# Antibody substitutions at the ThiS interface

The antibody Fv covered a patch of strands and adjoining loops on the thiamine biosynthesis protein ThiS from Verrucomicrobiota, where aliphatic side chains lie among charged ones. All structures and effects here came from comparing computed models, and none was measured.

Target sequence: MKTVTVNGQPREVAASTAAELVEELGLPAPTVLVEINGKALHRSEWPTEAISEGGVIEILRVSAGG

Starting design: VH: EVQLVQSGAELKKPGESLKISCKASGYSSTDFLFVWVRQMPGEGLEWMGSIYFRISIARYSLSFEGRVTFSVDKSTTTAYLQWSSLKVSDSAIYYCARGPVSPTFENPLDPWGQGTLVTVSS VL: DIVMTQSPSSLSASVGDRVTITCRASQSTSGALNWYQQKPGKAPKVLIYATDKLQSGIPSRFSGSGSGSHFTLTISSLQPEDFATYYCQERRSFFVFTFGQGTKVEIK

Structure prediction before any mutation:
Amino acid sequence: MKTVTVNGQPREVAASTAAELVEELGLPAPTVLVEINGKALHRSEWPTEAISEGGVIEILRVSAGG
Amino acid sequence: EVQLVQSGAELKKPGESLKISCKASGYSSTDFLFVWVRQMPGEGLEWMGSIYFRISIARYSLSFEGRVTFSVDKSTTTAYLQWSSLKVSDSAIYYCARGPVSPTFENPLDPWGQGTLVTVSS
Amino acid sequence: DIVMTQSPSSLSASVGDRVTITCRASQSTSGALNWYQQKPGKAPKVLIYATDKLQSGIPSRFSGSGSGSHFTLTISSLQPEDFATYYCQERRSFFVFTFGQGTKVEIK
């Protein structure tokens, strides 16, 4: 378990990568955008971008069609 | 096509409040930022901050946080930039611009409004 | 914080010259760099986006290149209407836009 900040709120997560975090949070991946420590991620980076203790994560949900 | 039309020039005194506007038209998505940019006389472009139109979440540059407020009116598709107490050093041209919020976040600021000249003098 | 530094701050050149303007990021970027042209009294307009893609309606004499922390804008044959100030701009995050300080191009 790591303590991170998601959208300004403290949260404990087990995820090791951005991709795992999106899954752990139960988010619909096609409709979300992820930024870690001030860096916006291309979706191709999600499987390899690490989640570290104290990481600052911003998640935006956009109005994508299904 | 998207167009941004800004409110007219302002002549103010130090300590007065001011609210200027940027009206968007011709867009097909609500997933965009209004982006505010200051240009002081003879100087370059300075990012002030951005507000996400659909959800009204703002981010400010450190230089402007606590000094200005951004807001949006969704019924008129208009963004506002507001000061509670103007200073002479706020004299500048203020631009709004559109930045898309999408997986292709690499898109530039386009279009830009025509700018609003704000003059603050005693 | 990311700082974008342009070189030179100003230059004078003759019509027909090849002009190169550089932009350096204080930290390596993902390659998402944009270039704008601004003429006196006008809003900026997009020339190049995503480092090397030419905006619709912009003459092909403008080109961009670079990666990491070093980027260039090239005008292959300077024209009289290219007298302007040029800005690079990086968008590393969804909300934050960082501009270079500008390069003023004067025609001799």

Numbering runs sequentially along each chain. Antibody residues are marked heavy-chain or light-chain, and all others belong to ThiS. The patch spans strand residues L33–E35, E58, L60 and R61, along with loop residues including G38–H42, V62 and S63. Each variant was compared with the parent sequence, meaning the best design up to that point.

## Light-chain F94N

Light-chain F94N was predicted to diminish binding sharply and was dropped. In CDR-L3, the phenylalanine had rested against L33, V34, E35, A40 and L60, with a backbone hydrogen bond to E35. The variant could not be placed confidently, probably because a small polar amide cannot cover this largely greasy surface.

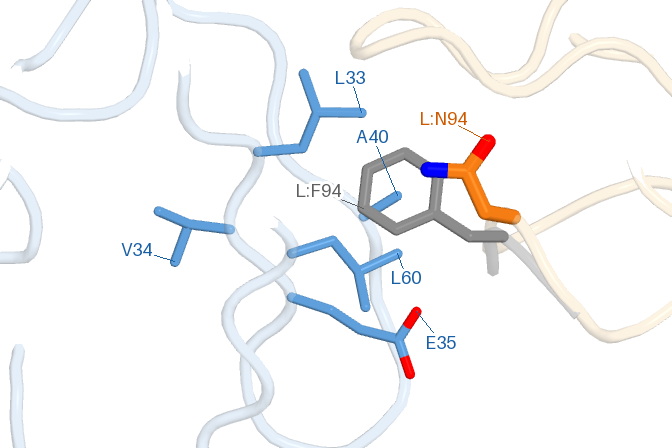
Light-chain F94N is overlaid on the parent pose near L33, V34, E35, A40 and L60, with the old side chain gray, the new one orange and target residues blue. Each close-up shows one of several predicted models, with close polar atoms joined by dashes; the description keeps to bonds found in a majority of the models.

## Heavy-chain I55E

With heavy-chain I55E, the modelled interaction got much stronger, and the variant became the parent sequence. The CDR-H2 isoleucine had made no consistent contact. Glutamate lay against R61 and hydrogen-bonded to its backbone, and heavy-chain Y52 also gained a bond to that backbone. An acid plausibly suits the surroundings of an arginine, although no salt bridge appeared.

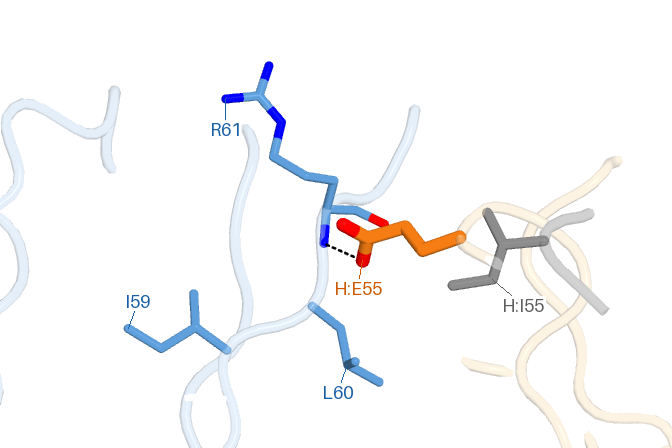
Heavy-chain I55E is shown beside I59, L60 and R61.

## Heavy-chain E55Y and S102I

Together, heavy-chain E55Y and S102I greatly diminished predicted binding, so neither was kept. Tyrosine still leaned on R61 but lacked the hydrogen bond. In CDR-H3, isoleucine pressed against L33, which serine had only grazed. Meanwhile, heavy-chain D31 and R54 lost their packing on V62, and heavy-chain P103 left L33. The new hydrophobic contact apparently did not repay these losses.

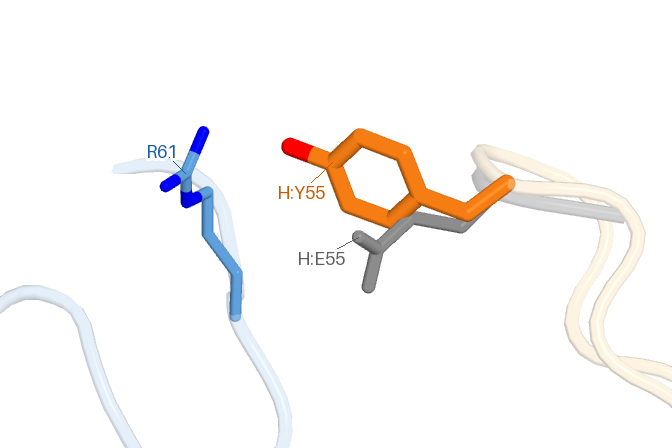
Heavy-chain E55Y is shown at R61, with the parent overlaid on the new pose.

## Heavy-chain V101L and light-chain F95V

The modelled interaction became far weaker with heavy-chain V101L and light-chain F95V, and the pair was discarded. Leucine settled on L33, where valine had brushed L33, L60 and V62. The shortened light-chain residue largely let go of L60, as did heavy-chain Y52, and heavy-chain E55 lost R61. Light-chain S93 gained a hydrogen bond to E35. Uncovering L60 may have been costly, but neither substitution was tested alone.

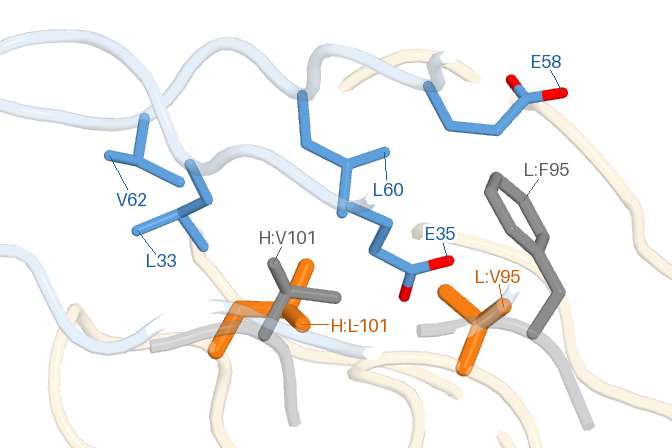
Heavy-chain V101L and light-chain F95V are shown with L33, E35, E58, L60 and V62.

## Heavy-chain S29Q and V101A

Heavy-chain S29Q with V101A was predicted to diminish binding severely and went no further. The CDR-H1 serine had only skimmed S63, and the valine had sat lightly against L33, L60 and V62. No reliable pose emerged, and such faint contacts do little to explain why.

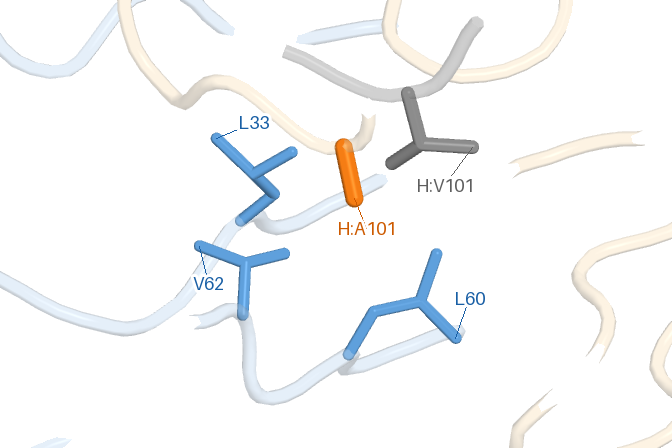
Heavy-chain V101A is shown near L33, L60 and V62.

## Heavy-chain D31Q and E55Q with light-chain F94H

Combining heavy-chain D31Q and E55Q with light-chain F94H made the modelled interaction much weaker, and the parent sequence stayed. The aspartate had touched V62 and hydrogen-bonded to S63, the glutamate had held R61, and the phenylalanine had covered the patch around L33 and L60. The variant's placement was uncertain. It neutralized both acids and made the ring smaller and more polar, any of which could have mattered.

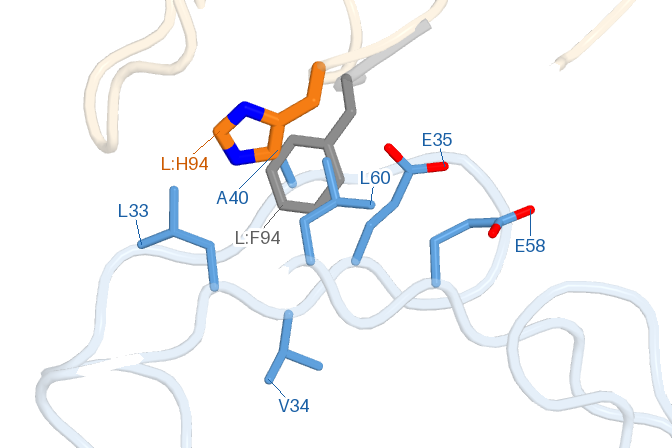
Light-chain F94H is overlaid on the parent pose with L33, V34, E35, A40, E58 and L60.

## Heavy-chain P103M

Predicted binding was diminished by heavy-chain P103M, which was set aside. Proline had rested on L33, whereas methionine lay against A40, and heavy-chain F105 lost its own contact there. Replacing the rigid ring may have loosened CDR-H3.

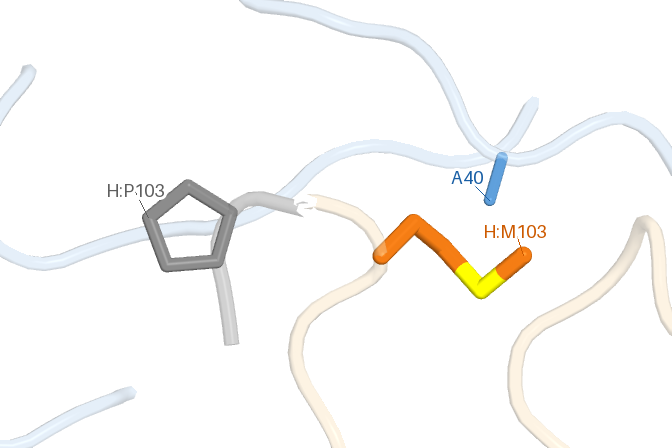
Heavy-chain P103M is shown at A40, with the parent overlaid on the new pose.

## Heavy-chain T104S and F105E

Heavy-chain T104S and F105E were predicted to boost binding and entered the parent sequence. Phenylalanine had covered A40, L41 and H42, yet glutamate made no lasting contact. Serine brushed H42, where threonine had had no steady partner. Heavy-chain V101 now sat on L33, and heavy-chain P103 moved from L33 to A40. The loop may have seated better without the bulky ring, though the individual effects remained unknown.

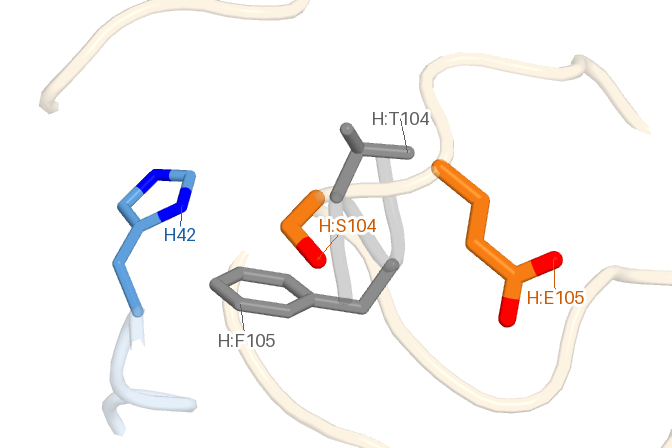
Heavy-chain F105E and T104S are shown near H42, with the parent overlaid on the new pose.

## Heavy-chain S29F, L33I and S104T

The modelled interaction got stronger with heavy-chain S29F, L33I and S104T, and all were carried forward. In CDR-H1, phenylalanine grazed S63, which serine no longer reached consistently, while heavy-chain position 33 had no steady contact before or after. The restored threonine packed against H42 more fully than serine had. Its extra methyl group is a plausible contributor, but no variant isolated it.

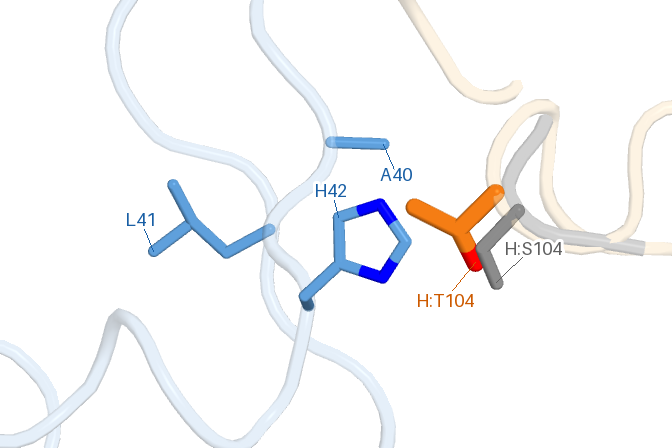
Heavy-chain S104T is shown with A40, L41 and H42.

## Heavy-chain D31Y and light-chain S93E

A steep drop in predicted binding followed heavy-chain D31Y and light-chain S93E, and both were rejected. Aspartate had bonded to the backbone and side chain of S63, and serine had fitted against G38. The model found no convincing pose. Tyrosine may have been too large to reproduce those bonds, or glutamate may have been repelled by nearby E35.

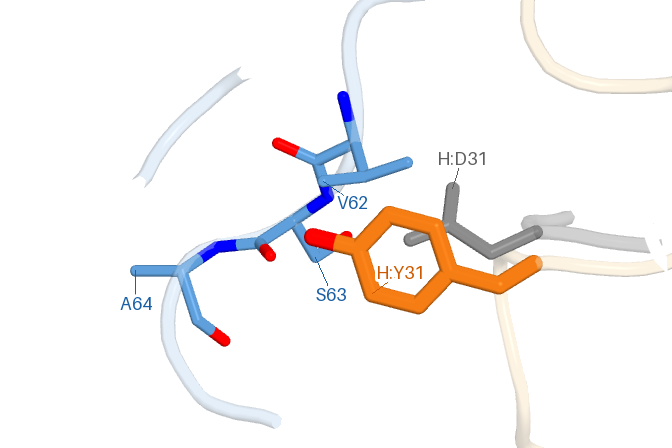
Heavy-chain D31Y is overlaid on the parent pose beside V62, S63 and A64.

## Heavy-chain R59I and S102L

Heavy-chain R59I plus S102L left the modelled interaction far weaker and was not retained. The CDR-H2 arginine had formed a salt bridge with E58, which isoleucine cannot do. Leucine added bulk where serine had lightly touched L33 and A40. Without a dependable pose, both lost charge pairing and crowding remained possible causes.

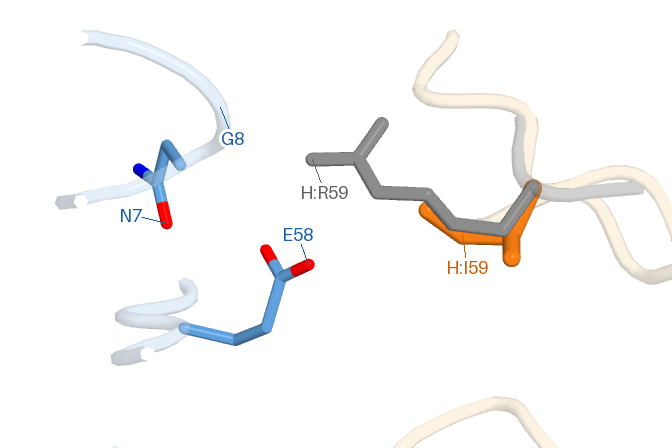
Heavy-chain R59I is overlaid on the parent pose near N7, G8 and E58.

## Heavy-chain Y52V

On its own, heavy-chain Y52V was predicted to diminish binding greatly, so the tyrosine stayed. It had packed against L60 and hydrogen-bonded to the R61 backbone, whereas valine scarcely reached L60. Heavy-chain E55 and V101 gained contact with L60, and heavy-chain R54 lost V62. The site seemed to need tyrosine's combination of reach, ring and hydroxyl.

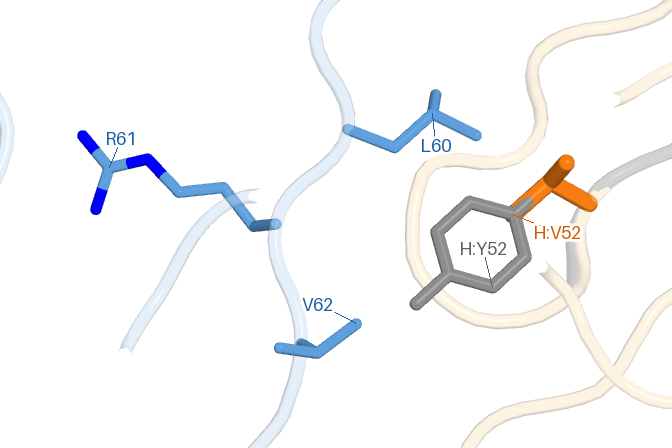
Heavy-chain Y52V is shown with L60, R61 and V62.

## Light-chain R92M

The modelled interaction weakened greatly with light-chain R92M, which was abandoned. The CDR-L3 arginine had shared a backbone-to-backbone hydrogen bond with A40, but methionine only grazed G38 and A40. Heavy-chain R54 also lost its bond to S63, while heavy-chain D31 gained packing there. Since methionine has the same backbone groups, the effect was probably indirect, perhaps through loop positioning.

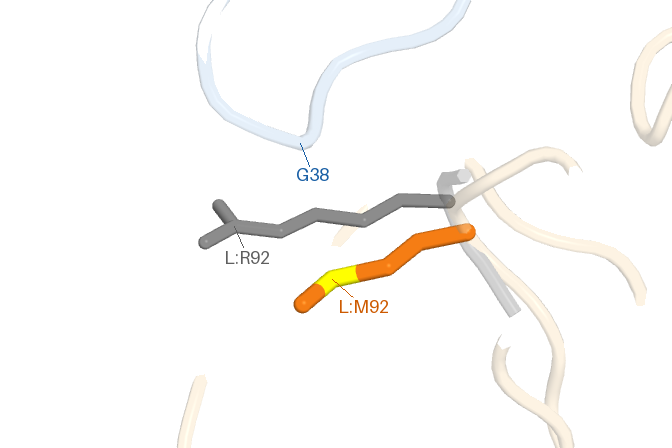
Light-chain R92M is shown near G38.

## Light-chain F94N in the updated parent sequence

Light-chain F94N again diminished predicted binding sharply and was not adopted. The ring's contacts now included E58, and asparagine once more gave no trustworthy pose. The heavy-chain gains had apparently not reduced the dependence on this ring.

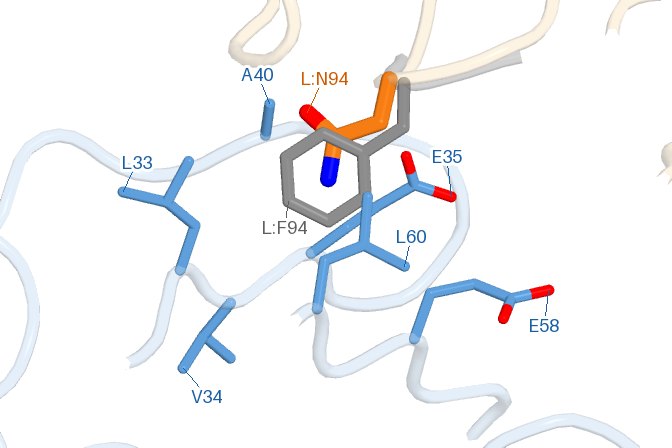
Light-chain F94N is overlaid on the parent pose with L33, V34, E35, A40, E58 and L60.

## Heavy-chain Y52D, R59Y and S102F

With heavy-chain Y52D, R59Y and S102F, the modelled interaction got much weaker, leaving the parent sequence in place. The variant had no credible placement. It removed the ring on L60 and the charge paired with E58, and added bulk near L33 and A40. Losing the tyrosine might have sufficed, given the result with valine.

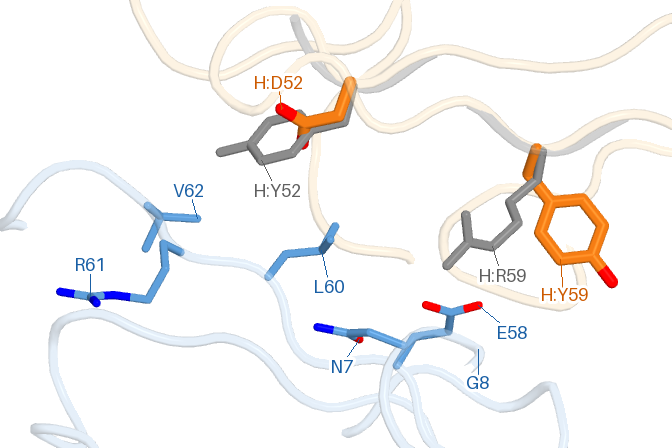
Heavy-chain R59Y and Y52D are overlaid on the parent pose near N7, G8, E58, L60, R61 and V62.

## Heavy-chain P103V

Heavy-chain P103V was predicted to diminish binding drastically and was discarded. Proline had nestled against A40, and valine yielded no confident structure for the complex. As methionine had also fared worse, proline's backbone constraint probably mattered more than hydrophobicity alone.

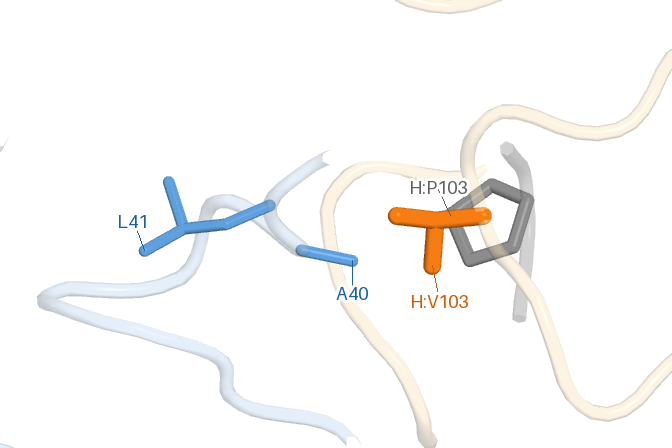
Heavy-chain P103V is overlaid on the parent pose beside A40 and L41.

## The resulting design

The best design carried heavy-chain S29F, L33I, I55E and F105E, with the light chain unchanged. Its interface was confidently modelled, and its predicted binding was far stronger than at the start.

Final design: VH: EVQLVQSGAELKKPGESLKISCKASGYSFTDFIFVWVRQMPGEGLEWMGSIYFRESIARYSLSFEGRVTFSVDKSTTTAYLQWSSLKVSDSAIYYCARGPVSPTEENPLDPWGQGTLVTVSS VL: DIVMTQSPSSLSASVGDRVTITCRASQSTSGALNWYQQKPGKAPKVLIYATDKLQSGIPSRFSGSGSGSHFTLTISSLQPEDFATYYCQERRSFFVFTFGQGTKVEIK

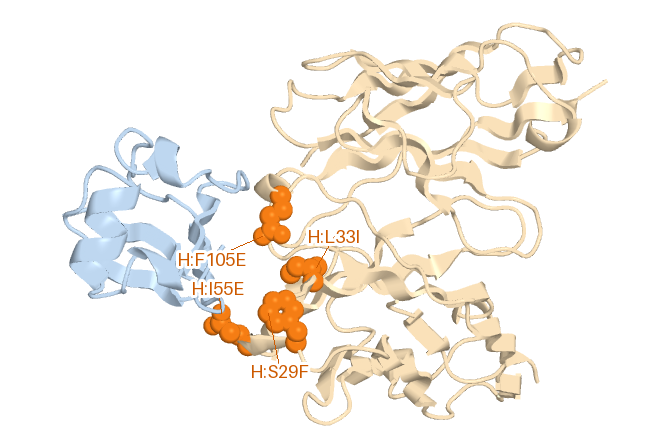
The whole final complex is shown with ThiS pale blue, the antibody pale orange and side chains differing from the start as orange spheres.

## What this surface asks of a binder

The predictions favored aromatic cover for the patch around L33 and L60, supplied by light-chain F94 and heavy-chain Y52, with weaker evidence for light-chain F95. They also favored hydrogen-bonding partners for the R61 backbone, namely that tyrosine and a glutamate at heavy-chain 55. Near A40, they supported keeping the rigid heavy-chain P103 and the arginine at light-chain 92.

The best model also paired heavy-chain D31 with S63, heavy-chain R59 with E58 and heavy-chain T104 with H42, although these positions were only varied in combinations. Heavy-chain 105 did not need a ring.

The predictions argued most clearly against shrinking the key aromatics or replacing the proline. Bulk at heavy-chain 102 also deserves caution, since every variant carrying it fared much worse, though always alongside other substitutions.